# Shaping an antibody to the surface of PncC

A protein surface poses a mixed chemical problem. On the nicotinamide-nucleotide amidohydrolase PncC, helices, strands and loops set oily side chains among charges and backbone polar groups. An antibody has to cover the oily patches while giving each polar group it buries a partner in place of water.

The target sequence: MTLARDVVAAAIAKGLTITTAESCTGGMVSAAITDIAGSSAMFERGFVTYSNTAKVEMVSVSEATLDAHGAVSEEVAAQMATGAANAARADVAVSITGIAGPGGSEHKPEGRVCFGVAAGGSVQTKTVEFGPIGRAQVRQRSVEAALTLIAEAIDSL

The starting antibody Fv: VH: EVKLEESGGGLVQPGGSMKLSCVASGFTFENYWMNWVRQSPEKGLEWVAEIRNGNRKGGTHYAESVKGRFTISRDDSKSSVYLQMNNLRPEDTGIYYCTRPVVFNFSYWGQGTLVTVSA VL: DIVLTQSPASLAVSLGQRATISCRASESLETELWNNLNWFQQKPGQPPKLLIYSADKLASGVPARFSGSGSGTDFSLNIHPMEEDDIAMYFCQQSKKRPQTFGGGTKLEIK

Backbone model:
């Protein structure tokens, strides 16, 4: 993947480390990064937080936030990214929590994916509505979006 | 309650040196990047330097106007960040703030310490 | 470096009226994730205080009479209704690229 190669090279050039907290992508962002030879210089670990319990235990998402907003929310995405950055002691963390389908969840539509990016002492979030394009496409599009967000975070640092 | 308290400012002659200190409390200091920002009437607010958390290559960054003259450092055991300023110039005059960057709609600044570079 | 140009440099507004402060960036501050523009308030003898982040998001503890808008290169800070407590200097700041840069400031006064 050309984008993943650029992310790895840019992170190494700036001495930055990257981590992930993945729900609906199931580890695919970490896989895309680790496909690149030399990625161990910038990527030590990622977190697959597929259940709400895993989000709490692995990346310190609060139960109150899950109760109030549901797993697919910018609030949870922000906590996932911050928690992953802290747990991994990483400079950049991306989080991905969304509804790949089939169908919606939590009264939210299929194809809604929330992203968080923790970088440089700040965190930002984004919601993308991919729509009902099928489970595989939602997951793949989420990987591409996550890598783009990591690249932008590296560039801003 | 997050608090940042700068010290070490004062009057210094051009070409002189000065070290600023900032003591932090109310948060887990070792997990955060820290910055120095200065303010003068002529140039307004200017970012000066940044230090990342942990021991990381490329962990310090400087504005071009201070590169080679200023050194940012930290001591996590004392929850402190420092700015060593060498070969000071009149244009370095200003109030120097220790800051924690924007995080979840928060930004924390100390009260500032005045540095005056004058003959 | 990204240059931020604020206007006006000084603004006087009657109590209860709307104050509008503009910030223009020398290049787009919008990325895939966010708009990289923040607003700060600075009262005399105090450090800057964050008001708005990501162009339009209200910082914690900031009254709802403050709001931000804009995208790309053109941004605004709005204060409505204007209160005496709002007399201060206001700065925009970009976080898209290093070095982080600030606008020149706008002095807000009661008319």
């Amino acid at each position: 993947m050309t984008l993943a190669r650029d992310v790895v090279a840019a992170a190494i050039a700036k001495g930055l480390t990257i981590t992930t907290a993945e729900s609906c992508t199931g580890g695919m962002v970490s896989a895309a990064i680790t496909d690149i030879a030399g990625s161990s210089a910038m990527f030590e670990r990622g977190f697959v937080t597929y259940s709400n319990t895993a989000k709490v235990e692995m990346v310190s998402v609060s139960e109150a936030t899950l109760d109030a907003h549901g797993a697919v929310s910018e609030e949870v995405a922000a906590q996932m990214a911050t928690g992953a950055a802290n747990a991994a002691r990483a400079d950049v963390a991306v989080s991905i929590t969304g509804i790949a389908g089939p169908g919606g969840s939590e009264h939210k539509p299929e194809g809604r994916v929330c992203f968080g990016v923790a970088a440089g002492g700040s965190v930002q979030t984004k919601t993308v509505e991919f729509g009902p394009i099928g489970r595989a496409q939602v997951r793949q599009r989420s990987v591409e979006a996550a890598l783009t967000l990591i690249a932008e975070a590296i560039d801003s640092l | 309650e997050v608090k940042l308290e700068e010290s070490g400012g004062g009057l210094v002659q051009p070409g002189g040196s000065m070290k600023l200190s900032c003591v932090a409390s109310g948060f887990t200091f070792e997990n955060y990047w820290m910055n120095w920002v200065r303010q003068s009437p002529e140039k307004g607010l200017e970012w000066v330097a940044e230090i990342r958390n942990g021991n990381r290559k490329g962990g310090t960054h400087y504005a071009e106007s201070v590169k080679g003259r200023f050194t940012i450092s930290r001591d996590d055991s004392k929850s402190s960040v420092y700015l060593q300023m060498n070969n000071l110039r009149p244009e370095d005059t200003g109030i120097y703030y220790c800051t924690r960057p924007v995080v979840f709609n928060f930004s924390y600044w100390g009260q500032g310490t005045l540095v005056t570079v004058s003959a | 470096d990204i240059v931020l140009t604020q206007s006006p440099a000084s603004l006087a507004v009657s109590l209860g009226q709307r104050a509008t402060i503009s910030c223009r960036a020398s290049e787009s501050l919008e990325t895939e994730l966010w708009n990289n523009l923040n607003w700060f308030q600075q009262k005399p003898g105090q450090p800057p205080k964050l008001l708005i982040y990501s162009a339009d998001k209200l910082a914690s503890g900031v009254p709802a009479r403050f709001s931000g808008s804009g995208s790309g290169t053109d941004f605004s800070l709005n204060i409505h209704p204007m209160e005496e407590d709002d007399i201060a200097m206001y700065f925009c700041q970009q976080s898209k690229k290093r070095p982080q840069t600030f606008g020149g400031g706008t002095k807000l006064e009661i008319k």

All the complexes here are models, and every outcome is a prediction drawn from them, with nothing measured. Numbering runs sequentially along each chain. Antibody residues are marked VH or VL, and unmarked residues belong to the target. Each step changes the parent, meaning the best design so far, and is judged against it.

## 1. VH F104Y and VL T31V/E32A

We begin with a hydroxyl added in CDR-H3 and two polar side chains of CDR-L1 made nonpolar. The starting design has no reliable position on the target, so we cannot say what the old residues touch.

The model finds this variant less likely to bind. It has no trustworthy placement either, which leaves the loss unexplained. We keep the parent.

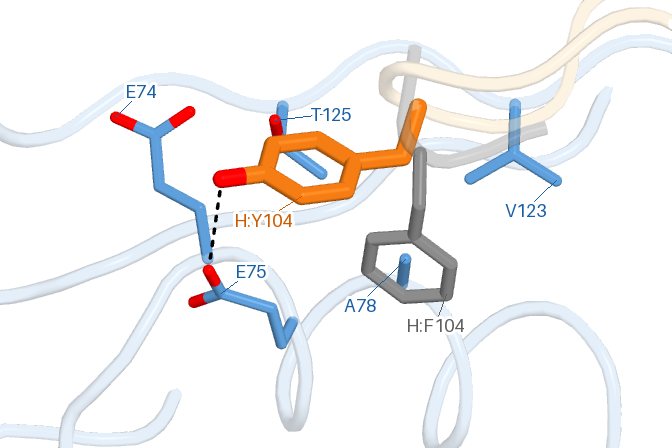
VH F104Y near Glu74, Val123 and Thr125, with the old binder overlaid on the new pose; in all close-ups the old side chain is gray, the new one orange and the target blue. Dashes in these pictures mark polar contacts in a single prediction; only those that persist from model to model count as bonds in the text.

## 2. VH R52L/F104I and VL K57N

These changes remove a positive charge from each of CDR-H2 and CDR-L2, and trade the CDR-H3 ring for a branched chain. The old residues again have no known partners.

Binding becomes less likely, by the model. The placement stays uncertain, no single change can be blamed, and all three are dropped.

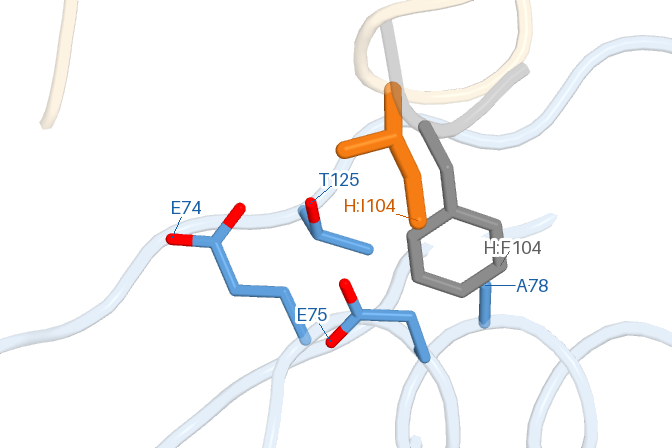
VH F104I near Glu74, Glu75 and Thr125, with the old binder overlaid on the new pose.

## 3. VH K57I/G58Y

Two neighbors in CDR-H2, a lysine and a glycine with no assignable contacts, become bulky and more hydrophobic.

The predicted chance of binding is about the same. The extra hydrophobic surface does not settle the antibody anywhere, and the parent stays.

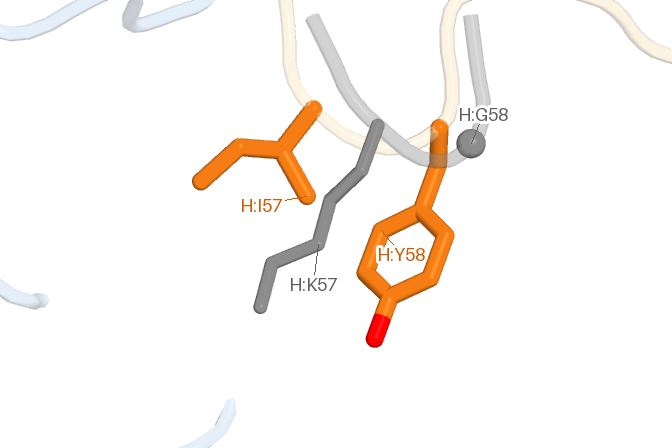
VH K57I/G58Y, with the old binder overlaid on the new pose and no target residue near enough to draw.

## 4. VH V103N and VL T31D

Next, an amide replaces a valine in CDR-H3 and an acid replaces a threonine in CDR-L1. What the old side chains touch is unknown.

This pair makes the modeled antibody less likely to bind. There is still no dependable complex in which to look for a reason, and neither change is kept.

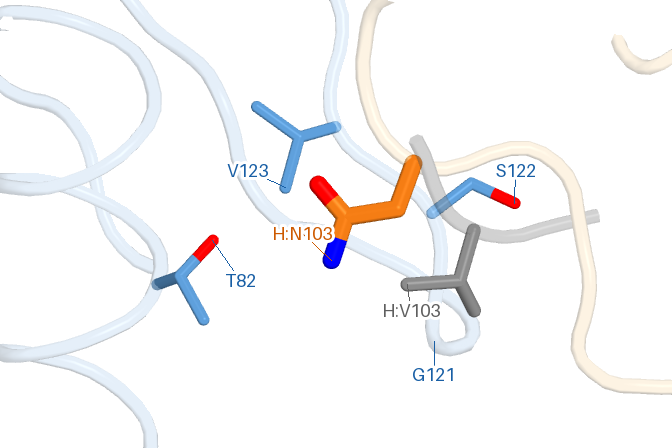
VH V103N beside Thr82, Gly121, Ser122 and Val123.

## 5. VH K57I and VL L33P/S54L

The VH isoleucine returns, now with a proline in CDR-L1 and a leucine in CDR-L2. The residues they replace have no established contacts.

By the model, the variant is less likely to bind, and we discard it. Proline restricts a loop and removes a backbone NH, but with the docking unresolved, that is only a possible cause.

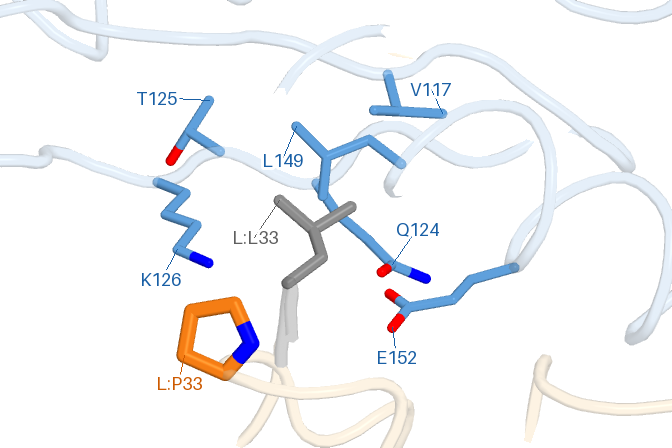
VL L33P near Gln124, Lys126, Leu149 and Glu152.

## 6. VH G54Y

Here a single CDR-H2 glycine, with no side chain and no known partner, becomes a tyrosine.

The model judges this design more likely to bind, and it becomes the parent. The antibody now takes a definite position, with VH Tyr54 resting against Arg89 in a target loop. An aromatic face suits arginine's long chain and flat, charged tip, so the ring plausibly supplies an anchor. Since it is the only change, it earns the credit.

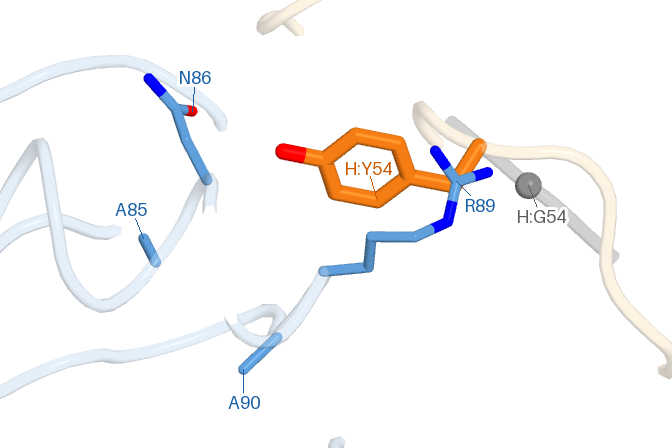
VH G54Y beside Ala85, Asn86, Arg89 and Ala90.

## 7. VL E32F/R98K

VL Glu32, in CDR-L1, has no consistent contact with the target. VL Arg98, in CDR-L3, just grazes Leu157.

With both replaced, the design is far more likely to bind, by the model, and we carry them forward. VL Phe32 lies against Ala145 and Thr148 on a helix, and makes a backbone hydrogen bond with Glu152. VL Lys98 leans on Leu157 and hydrogen-bonds to its backbone. Elsewhere, VH Arg52 reaches Leu16 and VH Arg56 bonds to Thr17, while VL Trp34 leaves Glu152.

The small helix side chains probably leave room for a ring, and losing an acid near Glu152 may relieve repulsion. We cannot divide the gain between the two changes.

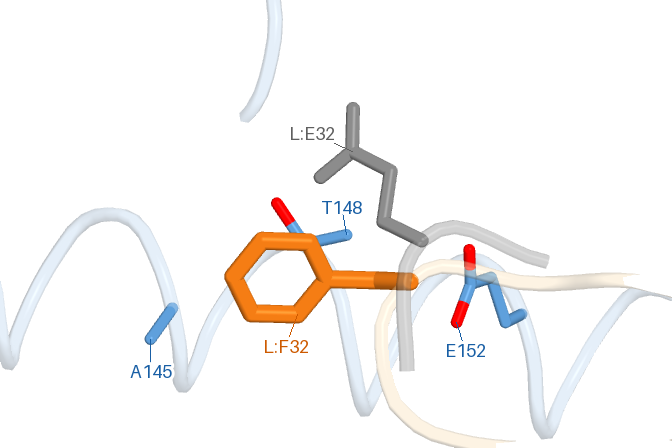
VL E32F with Ala145, Thr148 and Glu152, the old binder overlaid on the new pose.

## 8. VH Y32I and VL L33V

VH Tyr32, in CDR-H1, sits on Gly121. VL Leu33 touches Lys126 and Leu149, and has a backbone hydrogen bond with Lys126.

The model sees little difference in the likelihood of binding, so the parent remains. Both smaller side chains preserve those contacts, which suggests some freedom in nonpolar shape. Other contacts are traded: VL Trp34 gains Val117, for instance, while VH Trp33 and VH Arg52 lose Leu16.

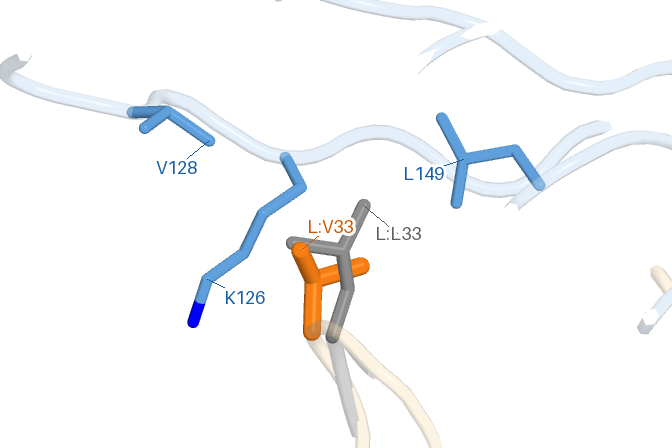
VL L33V with Lys126, Val128 and Leu149.

## 9. VL T31Y

VL Thr31 rests against Glu152, and this step puts a much larger side chain in its place.

Predicted binding becomes far less likely, and the change is rejected. VL Tyr31 meets Ala10 and Asp155, and the whole antibody shifts. VH picks up contacts with Asn86, Gly121 and Ser122, but VL Phe32 loses Ala145, and the VH links to Leu16 and Thr17 go. The ring probably cannot fit where threonine sits without displacing its neighbors.

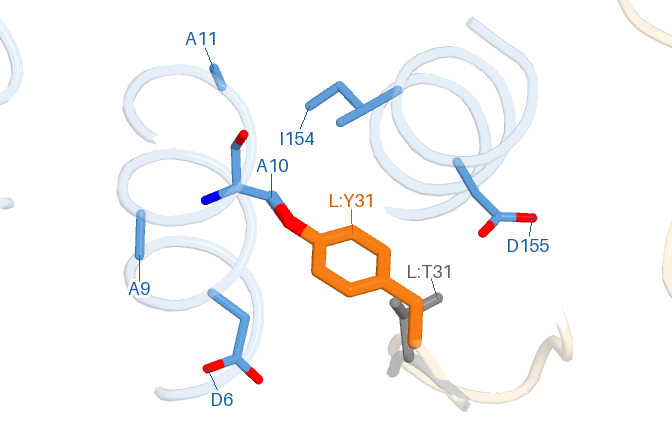
VL T31Y near Ala10, Ile154 and Asp155, with the old binder overlaid on the new pose.

## 10. VL Y53F

This change takes the hydroxyl off a framework tyrosine that makes no lasting contact with the target.

The variant is about as likely to bind as the parent, by the model, and is not kept. VL Phe53 touches Gln124, and hydrogen bonds appear from VH Asn105 to the Val123 backbone and from the VL Leu33 backbone to Glu152. Added contacts evidently need not improve the prediction.

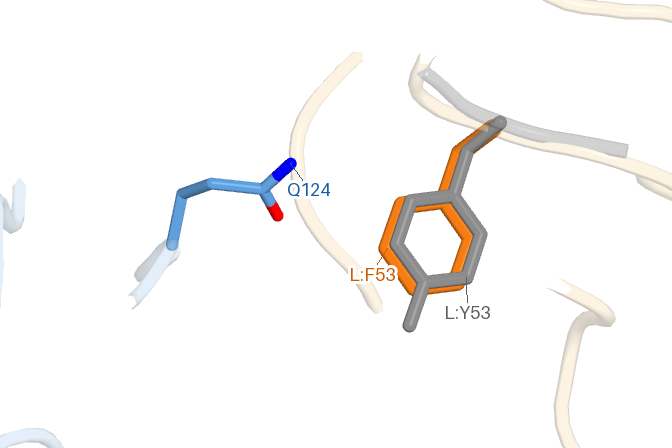
VL Y53F beside Gln124.

## 11. VL T31E/L33P/S95G

VL Thr31 lies on Glu152, VL Leu33 holds Lys126 and Leu149, and VL Ser95 in CDR-L3 brushes Ser156.

The model rates the triple change far less likely to bind and can no longer place the antibody reliably. A glutamate could repel Glu152, and proline could distort CDR-L1 and upset its backbone bond with Lys126. Neither idea is tested alone, nor is the glycine. The parent stands.

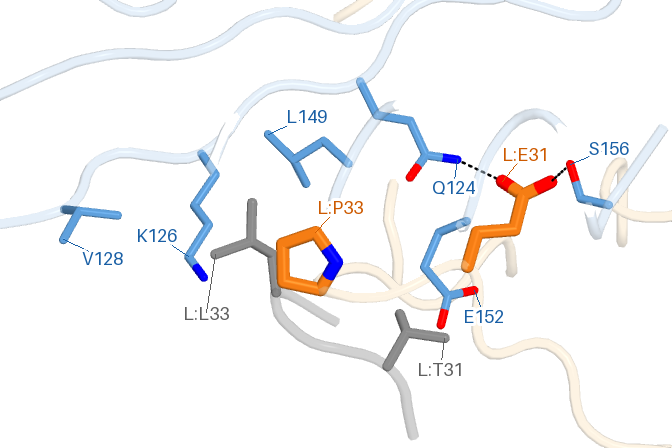
VL T31E/L33P near Lys126, Leu149, Glu152 and Ser156.

## 12. VH Y32H/Y54G and VL L33D

All three old residues touch the target: VH Tyr32 at Gly121, VH Tyr54 at Arg89, and VL Leu33 at Lys126 and Leu149.

The result is far less likely to bind in the model, so we set it aside. VH His32 adds a hydrogen bond to the Gly121 backbone, and VL Asp33 forms a salt bridge with Lys126. But VH Gly54 holds nothing, the antibody shifts, and packing on Leu16, Ala145, Leu149 and Leu157 is lost. The new polar bonds seem a poor exchange for that packing. Step 6 makes the missing tyrosine a suspect, though the aspartate may share the blame.

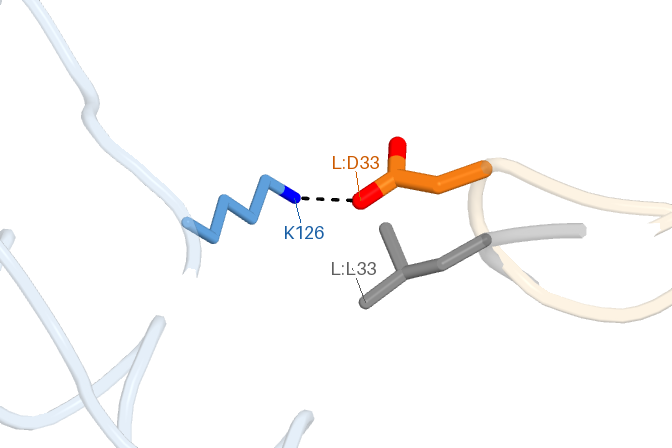
VL L33D with Lys126, the old binder overlaid on the new pose.

## 13. VH Y32F/P101N/F104Y

VH Tyr32 covers Gly121. In CDR-H3, VH Pro101 skims Gly120 and Ser122, and VH Phe104 lies against Gln124.

This combination is more likely to bind, by the model, and gives us a new parent. Each new residue keeps its predecessor's contacts, and VH Arg56 loses its bond to Thr17, so the contacts do not explain the gain. Removing proline might let the loop relax. Notice that VH F104Y also belongs to the losing set in step 1, so its own effect remains unknown.

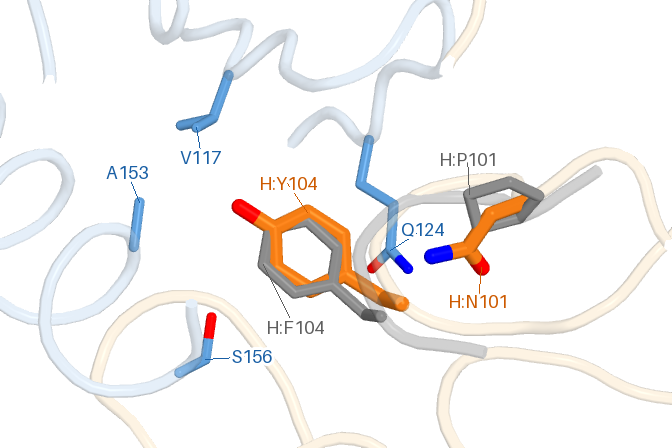
VH P101N/F104Y near Val117, Gln124, Ala153 and Ser156.

## 14. VH G58S/F106D and VL N36S

These positions lie in CDR-H2, CDR-H3 and CDR-L1, and none of the old residues touches the target consistently.

The model again finds binding more likely, and all three changes go forward. Only VH Ser58 reaches the target, just brushing Lys14. Elsewhere, VH Arg56 regains Thr17 and VL Lys57 forms a salt bridge with Glu74. Packing is lost between VH Arg56 and Asp91, VH Val103 and Ala119, and VL Thr31 and Glu152. The benefit is probably indirect, through the way the loops sit, and cannot be assigned to one change.

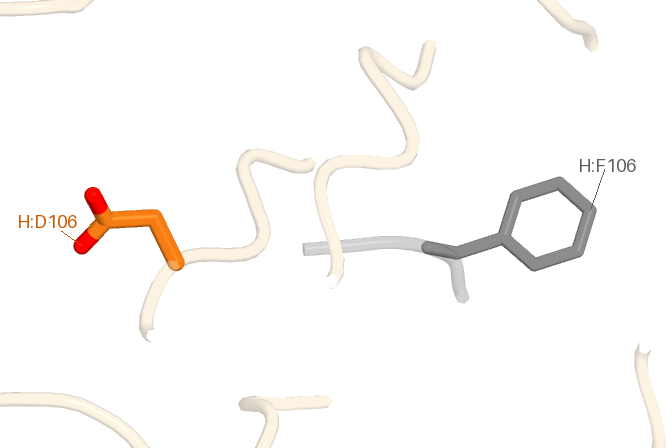
VH F106D, with the old binder overlaid on the new pose and no target residue within drawing range.

## 15. VH N31D/Y54T/Y104F

In the parent, VH Asn31 rests on Asn86, VH Tyr54 on Arg89, and VH Tyr104 now on Val123.

This variant comes out less likely to bind in the model, and the parent is retained. VH Phe104 spreads across Val117 to Ala119 and Ser122 to Gln124. However, VH Asp31 makes only glancing contacts, VH Thr54 has no steady partner, and the bonds to Thr17 and Glu74 disappear. Losing the ring on Arg89 is a plausible cause, consistent with steps 6 and 12, although it is not isolated here.

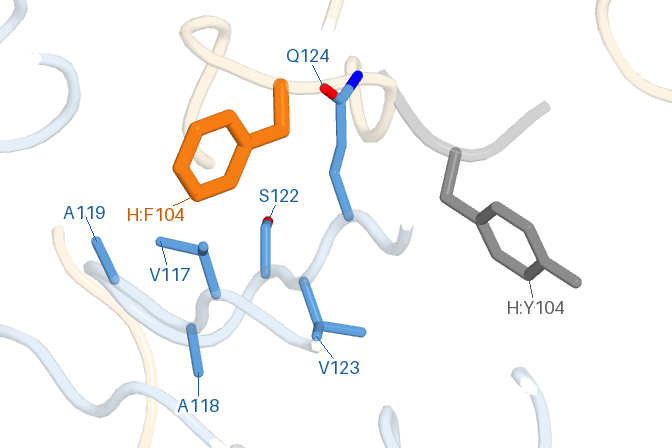
VH Y104F with Val117, Ala119, Val123 and Gln124.

## What PncC asks of a binder

The best design comes from step 14 and carries VH Y32F/G54Y/G58S/P101N/F104Y/F106D and VL E32F/N36S/R98K. By the model, it is far more likely to bind than the start, and its interface is confidently placed.

Its sequence: VH: EVKLEESGGGLVQPGGSMKLSCVASGFTFENFWMNWVRQSPEKGLEWVAEIRNYNRKSGTHYAESVKGRFTISRDDSKSSVYLQMNNLRPEDTGIYYCTRNVVYNDSYWGQGTLVTVSA VL: DIVLTQSPASLAVSLGQRATISCRASESLETFLWNSLNWFQQKPGQPPKLLIYSADKLASGVPARFSGSGSGTDFSLNIHPMEEDDIAMYFCQQSKKKPQTFGGGTKLEIK

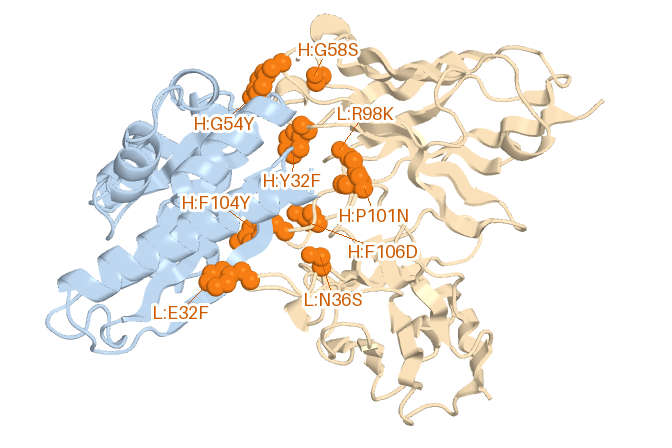
The final complex, with the target pale blue, the binder pale orange and side chains that differ from the start as orange spheres.

The predictions favor an aromatic ring at VH 54 against Arg89, the one gain traced to a single change. They also favor phenylalanine at VL 32, over Ala145, Thr148 and Leu149, together with lysine at VL 98 reaching the Leu157 backbone. VL 33 suits leucine or valine against Lys126 and Leu149, and VH 32 accepts a ring or isoleucine over Gly121.

Two tryptophans, never varied, make broad contacts in the model. VH Trp33 covers Asp91, Ala119, Gly120 and Leu157, while VL Trp34 spans Val117, Gln124 to Lys126 and Leu149. VH Tyr104 adds packing on Val123. Polar partners complete the interface: VH Arg56 for Asp91 and Thr17, VH Arg52 for the Leu157 backbone, VL Ser54 for Gln124, and VL Lys57 for Glu74.

The predictions argue most directly against a bulky ring at VL 31. On weaker evidence from combined changes, they also disfavor an acid there, proline or aspartate at VL 33, and a small residue at VH 54. Overall they favor nonpolar side chains that fit without displacing their neighbors, supported by well-placed positive charges.